# Substitutions in a minibinder against a Chloroflexota NUDIX protein

The target is a NUDIX domain-containing protein from a Chloroflexota bacterium, and the sequence used here may be just one domain of it. The binding site spans its N-terminal helix, the arginine-rich loop that follows, and a helical patch near the C-terminus with two more arginines beside it.

Target sequence: MGARALQRVARRCRGRLRGPHLLRRGHLSGGGDREDTGGGGGALRTAREIAVIIHRDRRYLMLHRAIDDYWHVVAGVVEDGETYAEAAARELREETGLDAVVIDVGIRQRYRVPDDWRSEYLAGVNEVAIENFAVEVPPGWEPVLNEEHDSYRWLSLPDAIAIEHWPETKEVLAFVAR

The binder has 76 residues and meets the site with three helices and a loop.

Starting binder sequence: SEEQAERDEQEIFELLMELYNTLRALREANGGEMPSPEALEEAYEEFAVKWIFASDRMNPDVPAQELFDEFLEIAQ

Predicted complex (target, then binder):
Amino acid sequence: MGARALQRVARRCRGRLRGPHLLRRGHLSGGGDREDTGGGGGALRTAREIAVIIHRDRRYLMLHRAIDDYWHVVAGVVEDGETYAEAAARELREETGLDAVVIDVGIRQRYRVPDDWRSEYLAGVNEVAIENFAVEVPPGWEPVLNEEHDSYRWLSLPDAIAIEHWPETKEVLAFVAR
Amino acid sequence: SEEQAERDEQEIFELLMELYNTLRALREANGGEMPSPEALEEAYEEFAVKWIFASDRMNPDVPAQELFDEFLEIAQ
């Protein structure tokens, strides 16, 4: 009974697939290709990066990057002399004003720097390692944005995943929500 | 490729079967009545996340909410 209805809907969905876009540039060993880093300030990217997912009450904070014009979470590079966790806490404070202990979610990602992005990275950086963190905030807390971001939204999990620019971060959002 | 298209169609079918079975089970657990808003929200989020990942690769132009609503009616 239900199988016929399911097959009709599945056939309808299949008929809308676009041609060669069936495969995307995807993750490599838990990492993904970077696009549109935009890099305005002249600081080159290092081989170590972080992301911090802020959430409460099944809602996720997404930040709009002002110059690059895409949605992402708190993110940044690990500076010399910092651990990943120290960088995550620093970027969290810088980008949102939150001074909090971040939780390592245990997801490690690596990706190779694409040739067309070489100018965004320090010479000799061919692979980037990402460590991912989360923090839960109380009801009523709102970020105070710095110049990197011009707006923010609290989104449901599916909407946050849909608006997130980076495929590797979509996976982290899905993982944290379990 | 033809093999990839077959795997994609099978993945879509399995996701829709899972959605149907979930919604039917929720109705059965609630005496055949409409499930609570909280149960529907949880079921929607689980489906929509999976649908977004599948559709991002296959790019069907069908919103997750449209499918969810259709299957909620079918799963009576």
């Amino acid at each position: 009974m239900g199988a016929r209805a399911l097959q009709r809907v599945a056939r309808r969905c299949r008929g809308r697939l676009r041609g060669p876009h069936l495969l995307r540039r995807g993750h490599l060993s838990g990492g993904g290709d970077r696009e549109d880093t935009g890099g305005g300030g002249g600081a080159l990217r290092t081989a170590r990066e972080i992301a911090v997912i802020i959430h409460r009450d099944r809602r996720y904070l997404m930040l709009h990057r002002a110059i690059d014009d895409y949605w992402h979470v708190v993110a940044g590079v690990v500076e010399d002399g910092e651990t990943y966790a120290e960088a995550a806490a620093r970027e969290l404070r810088e980008e949102t004003g939150l001074d909090a202990v971040v939780i390592d979610v245990g997801i490690r990602q690596r990706y190779r720097v694409p040739d067309d992005w070489r100018s965004e990275y320090l010479a000799g950086v061919n692979e980037v390692a990402i460590e991912n963190f989360a923090v839960e905030v109380p009801p009523g807390w709102e970020p105070v944005l710095n110049e990197e971001h011009d707006s923010y939204r609290w989104l449901s999990l599916p909407d946050a995943i849909a608006i997130e620019h980076w495929p590797e971060t979509k996976e982290v959002l899905a993982f944290v929500a379990r | 490729s033809e093999e990839q298209a077959e795997r994609d169609e099978q993945e879509i079918f399995e996701l829709l079967m899972e959605l149907y079975n979930t919604l039917r089970a929720l109705r059965e657990a609630n005496g055949g009545e409409m499930p609570s808003p909280e149960a529907l929200e949880e079921a929607y989020e689980e489906f929509a996340v999976k649908w977004i990942f599948a559709s991002d690769r296959m790019n069907p132009d069908v919103p997750a909410q449209e499918l969810f609503d259709e299957f909620l009616e079918i799963a009576q």

All structures and outcomes here are computed predictions, not measurements. Each variant is made from the best design so far, called the current lead, and compared with it. Substitutions are always in the binder.

## Ile52Tyr

Ile52, on the binder's second helix, rests against target Pro158. Replacing it with tyrosine is likely a setback for predicted binding. The variant has no reliable modelled pose, so there are no contacts to explain why. The starting design remains the current lead.

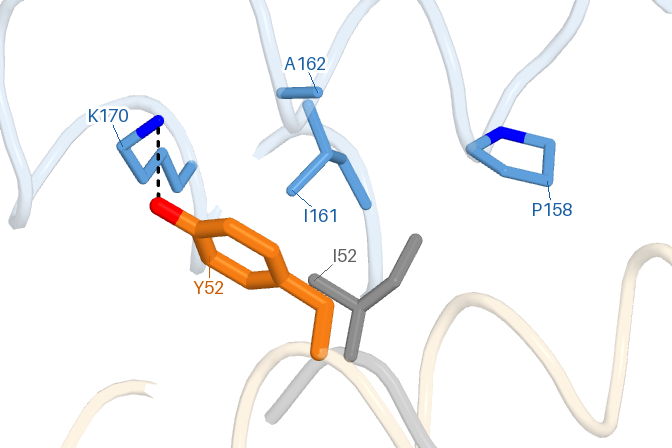
Ile52Tyr, with the old side chain in gray, the new one in orange, and target Pro158, Ile161, Ala162 and Lys170 in blue. Each close-up shows one of several predicted models, with close polar atoms joined by dashes; the description keeps to bonds found in a majority of the models.

## Pro60Val

Pro60 lies in the binder loop after the second helix, touching target Cys13 and Leu17. With valine here, the variant is predicted to outperform the current lead by a wide margin, and it takes over.

Val60 keeps the Cys13 contact, gives up Leu17 and makes a backbone hydrogen bond to target Arg18. Proline has a constrained backbone and no amide hydrogen, so replacing it plausibly helps the two loops pair. Farther away, binder Glu9 gains a salt bridge to target Arg11.

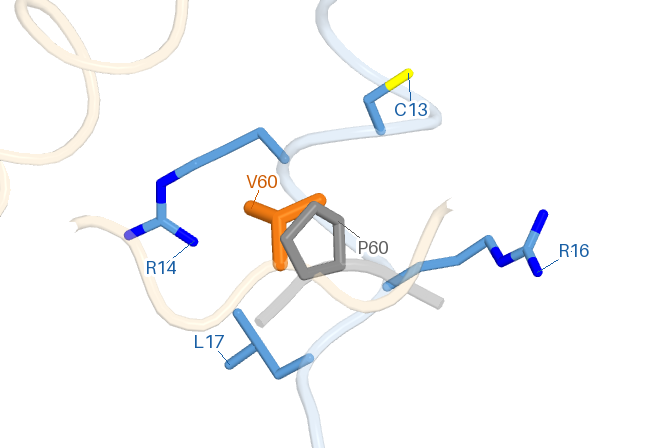
Pro60Val beside target Cys13, Arg14, Arg16 and Leu17.

## Glu45Asp

Binder Glu45, on the second helix, forms a salt bridge with target Arg58 and leans on Pro158. The computed verdict on shortening it to aspartate is neutral. Asp45 keeps the charge and both contacts, which probably explains the tie. The current lead stays as it is.

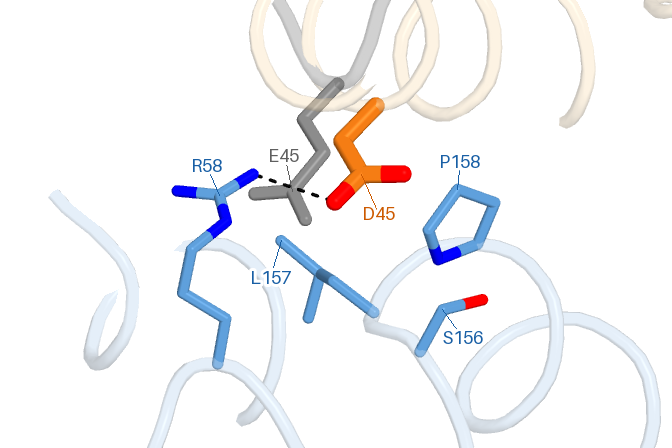
Glu45Asp with target Arg58, Ser156, Leu157 and Pro158.

## Ile52Trp and Phe71Val

Binder Ile52 touches target Pro158, while Phe71, on the binder's third helix, covers target Met1, Leu6 and Val9. Given both substitutions, binding is expected to improve, and this variant becomes the current lead.

Trp52 leaves Pro158 for target Ile161, Ala162 and Lys170. Val71 retains only Leu6, while binder Met17 and Tyr20 find new contacts at the start of the target's N-terminal helix. The broad tryptophan ring may help, as may the repacking around the smaller valine, but neither substitution is tested alone.

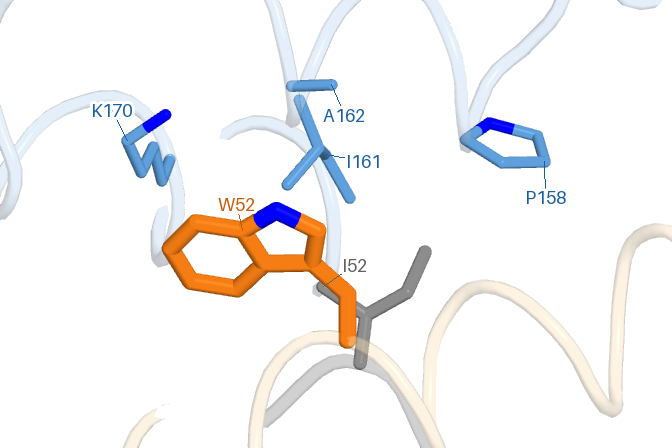
Ile52Trp with target Pro158, Ile161, Ala162 and Lys170.

## Asp56Glu

Asp56, late in the binder's second helix, forms a salt bridge with target Arg24. Lengthening it to glutamate is predicted to be a setback. Glu56 pairs with target Arg18 instead, and binder Phe53 loses touch with target Glu171. The charge is unchanged, so the acid's reach and partner seem to matter. Asp56 stays.

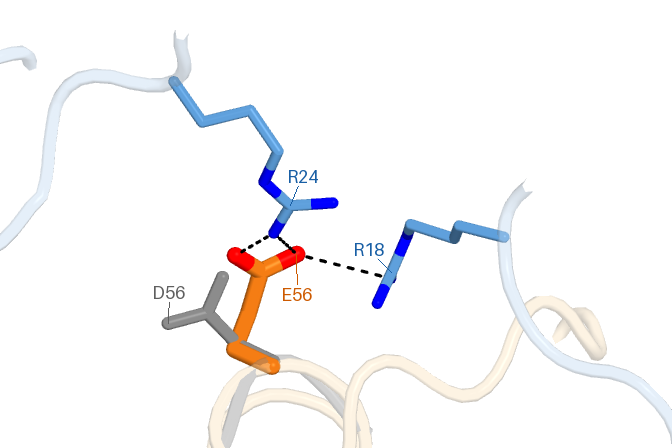
Asp56Glu with target Arg18 and Arg24.

## Glu45Asp and Phe53Glu

In the current lead, Glu45 pairs with target Arg58 and Arg59 and touches Pro158. Phe53, on the same binder helix, sits among target Ile161, Lys170, Glu171 and Ala174. The double variant is predicted to fall far short of the current lead and is set aside.

No trustworthy pose emerges. Phe53Glu is the likelier culprit, since Glu45Asp was tolerated earlier and a carboxylate is a poor substitute for a nonpolar ring, especially near Glu171.

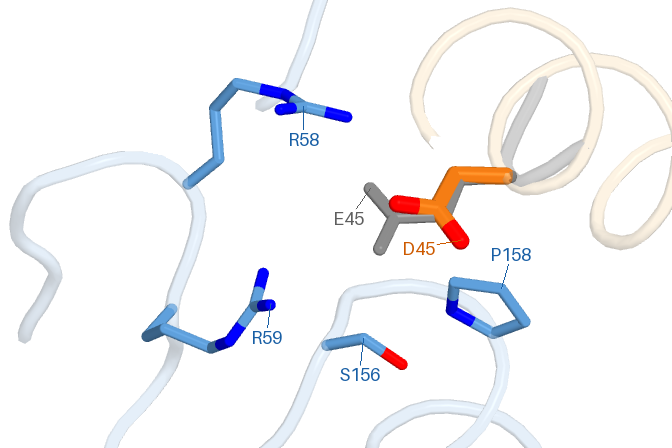
Glu45Asp, with the variant laid onto the earlier design's pose, near target Arg58, Arg59, Ser156 and Pro158.

## Val49Met

Val49, on the binder's second helix, nestles against target Leu157, Pro158 and Ile161. The computed verdict on methionine is a large loss.

Met49 holds only Leu157, and binder Phe53 trades target Ile161 and Lys170 for Arg178. A long side chain apparently fits poorly where the compact valine sat, and it disturbs its neighbor one turn along the helix. Val49 is kept.

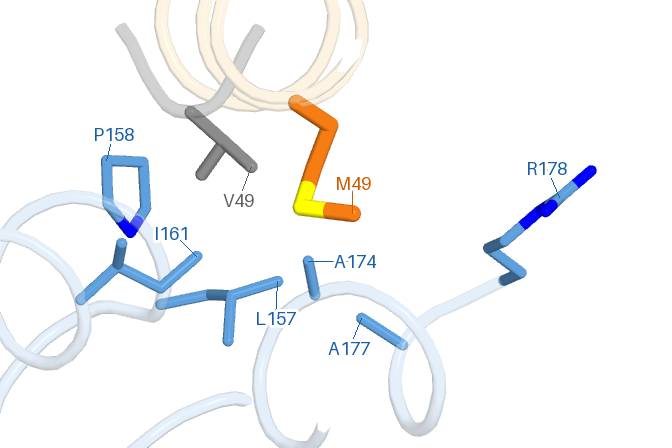
Val49Met with target Leu157, Pro158, Ile161, Ala174, Ala177 and Arg178.

## Glu9Leu and Asp56Glu

Glu9, on the binder's first helix, forms salt bridges with target Arg11 and Arg14, hydrogen-bonds to Gln7 and touches Ala10. Binder Asp56 pairs with target Arg24. With both replaced, expected binding is greatly diminished, and neither change is kept.

Leu9 still touches Ala10 and Arg11 but cannot make the polar bonds, and Glu56 again turns to target Arg18. Asp56Glu alone cost less, which suggests that removing the acid from between two arginines adds its own penalty.

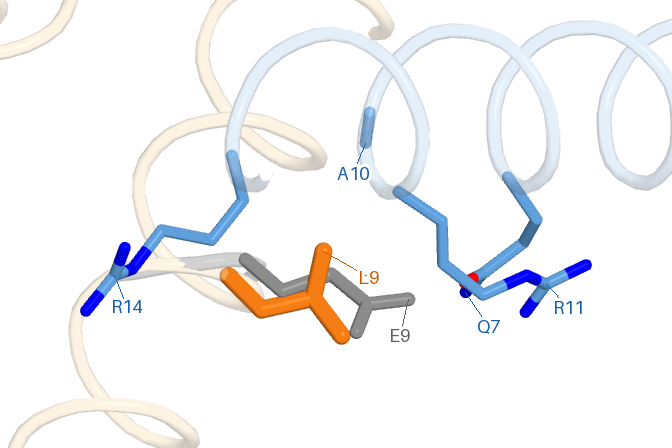
Glu9Leu with target Gln7, Ala10, Arg11 and Arg14.

## Phe53Leu

The ring of binder Phe53 spans target Ile161, Lys170, Glu171 and Ala174. Leucine here is likely a major setback for modelled binding.

Leu53 reaches Lys170 and Glu171 but misses the nonpolar Ile161 and Ala174. Binder Glu41 and Glu45 also lose their salt bridges to target Arg59. Being hydrophobic seems insufficient at this position without the ring's size and shape, and Phe53 stays.

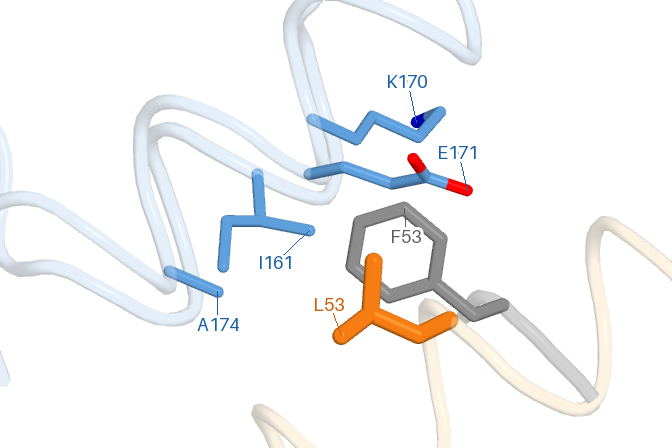
Phe53Leu with target Ile161, Lys170, Glu171 and Ala174.

## Glu45Asp alongside Trp52 and Val71

This substitution returns by itself, now in a binder carrying Trp52 and Val71, where Glu45 contacts target Arg58, Arg59 and Pro158. The variant is predicted to outperform the current lead and replaces it.

Asp45 keeps the Arg58 salt bridge and the Pro158 contact but lets go of Arg59, so the contacts do not explain the gain. The same change was neutral earlier, a reminder that a substitution's effect can depend on the rest of the design.

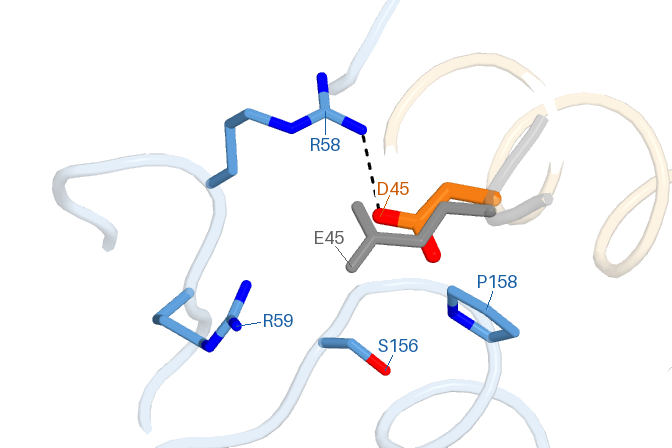
Glu45Asp with target Arg58, Arg59, Ser156 and Pro158.

## Ala48Tyr

Ala48, on the binder's second helix, sets its methyl group against target Pro158. For tyrosine, the computed verdict is a heavy loss.

Tyr48 touches both Pro158 and target Ile161, but binder Val49 loses those same partners, and binder Trp52 loses target Ala162. The bulky ring probably gains its contacts by displacing neighbors that fit better. Ala48 is retained.

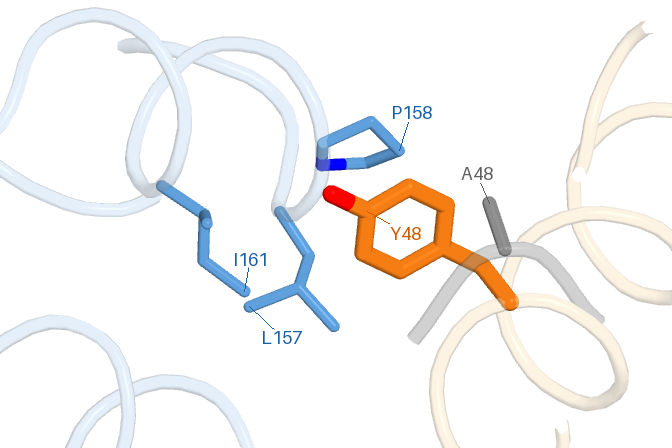
Ala48Tyr with target Leu157, Pro158 and Ile161.

## Phe13Ser

Phe13, on the binder's first helix, lies across target Ala3, Leu6 and Gln7. Given serine, binding is expected to weaken.

Ser13 only grazes target Gln7 and Ala10, and binder Glu9 loses its hydrogen bond to Gln7. The small polar side chain presumably leaves this largely nonpolar helix face uncovered. The current lead keeps Phe13.

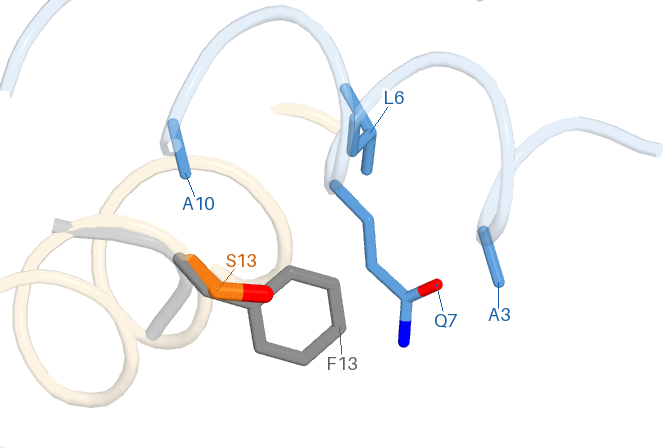
Phe13Ser with target Ala3, Leu6, Gln7 and Ala10.

## Ile12Met

Next door, binder Ile12 contacts target Ala10, Cys13 and Arg14. Methionine is predicted to be a wash.

Met12 drops Ala10 and keeps the others, while binder Glu2 gains a salt bridge to target Arg14 and binder Trp51 meets target Cys13. These shifts may roughly cancel. The substitution is not carried forward.

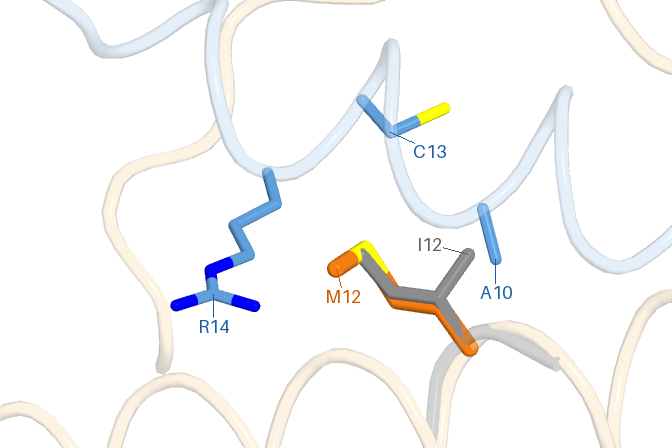
Ile12Met with target Ala10, Cys13 and Arg14.

## Glu6Asp and Phe53Val

Glu6, on the binder's first helix, just brushes target Arg14, whereas binder Phe53 engages target Ile161, Lys170, Glu171 and Ala174. The variant is predicted to trail the current lead badly and is dropped.

It cannot be placed on the target with confidence. The earlier leucine result casts suspicion on the still smaller Val53, although a contribution from Asp6 cannot be excluded.

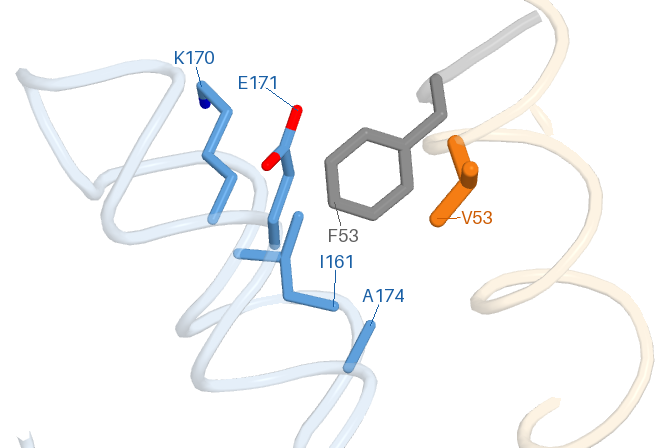
Phe53Val with target Ile161, Lys170, Glu171 and Ala174.

## Glu41Arg

Glu41, on the binder's second helix, forms a salt bridge with target Arg59. The computed verdict on reversing its charge is a large loss.

Arg41 puts a positive charge close to Arg59. Binder Asp45 also loses its bridge to target Arg58, and binder Phe53 slips off target Ile161. Repulsion may be loosening this whole stretch of the interface. Glu41 stays.

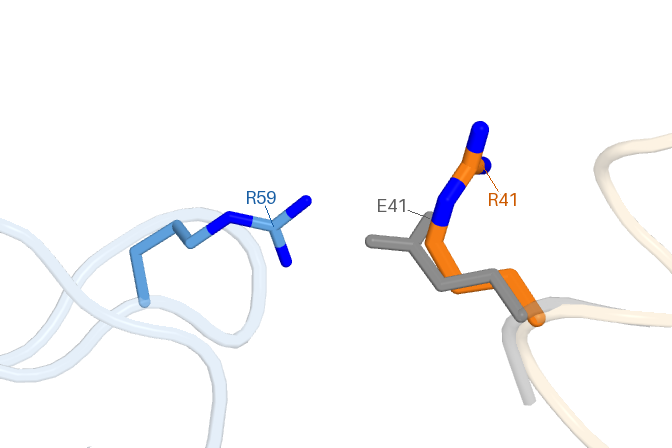
Glu41Arg with target Arg59.

## Ala48Gly and Asn59Asp

Binder Ala48 touches target Pro158. Asn59, in the binder loop, lies against target Arg18 and shares a backbone hydrogen bond with it. With both substitutions, binding is expected to be much weaker, so the current lead stands.

Asp59 keeps those contacts and adds a salt bridge to Arg18. Gly48 scarcely reaches Pro158, which binder Tyr44 now touches. Glycine removes a methyl group and tends to destabilize helices, which could explain the loss, but the two effects are not separated.

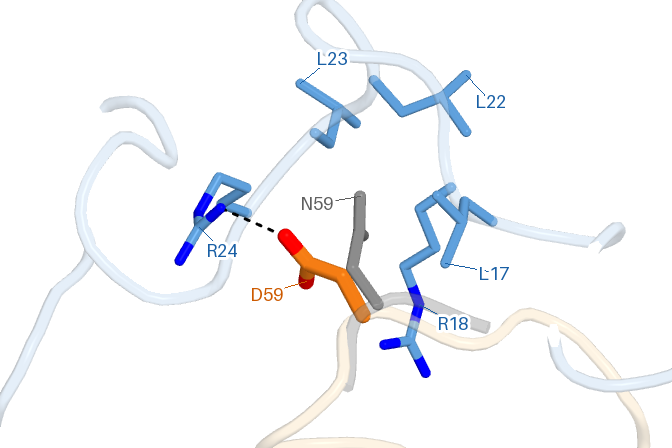
Asn59Asp with target Leu17, Arg18, Leu22, Leu23 and Arg24.

## The final design

The best design overall carries Glu45Asp, Ile52Trp, Pro60Val and Phe71Val, and its predicted binding is far better than that of the start.

Final binder sequence: SEEQAERDEQEIFELLMELYNTLRALREANGGEMPSPEALEEAYDEFAVKWWFASDRMNVDVPAQELFDEVLEIAQ

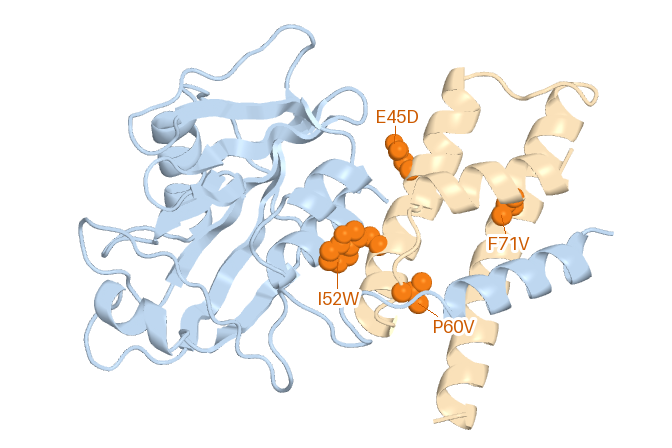
The whole final complex, with the target in pale blue, the binder in pale orange, and side chains that differ from the start as orange spheres.

## What this target wants from a binder

Against the target patch around Pro158 and Ile161, the predictions favor closely sized nonpolar side chains: a small alanine at binder position 48, a compact valine at 49 and a phenylalanine ring at 53. Tryptophan at 52 is favored together with valine at 71. Along the target's N-terminal helix, they favor phenylalanine at binder position 13 and accept isoleucine or methionine at 12. In the binder loop, which pairs with the target's backbone, valine is preferred to proline at 60.

The target's arginines are best met, in these models, by binder acids: Glu9 for Arg11 and Arg14, Glu41 for Arg59, Asp45 for Arg58 and Asp56 for Arg24. The predictions argue against a positive charge at binder position 41, a longer acid at 56, tyrosine at 48 or 52, methionine at 49, and smaller side chains in place of the rings at 13 and 53.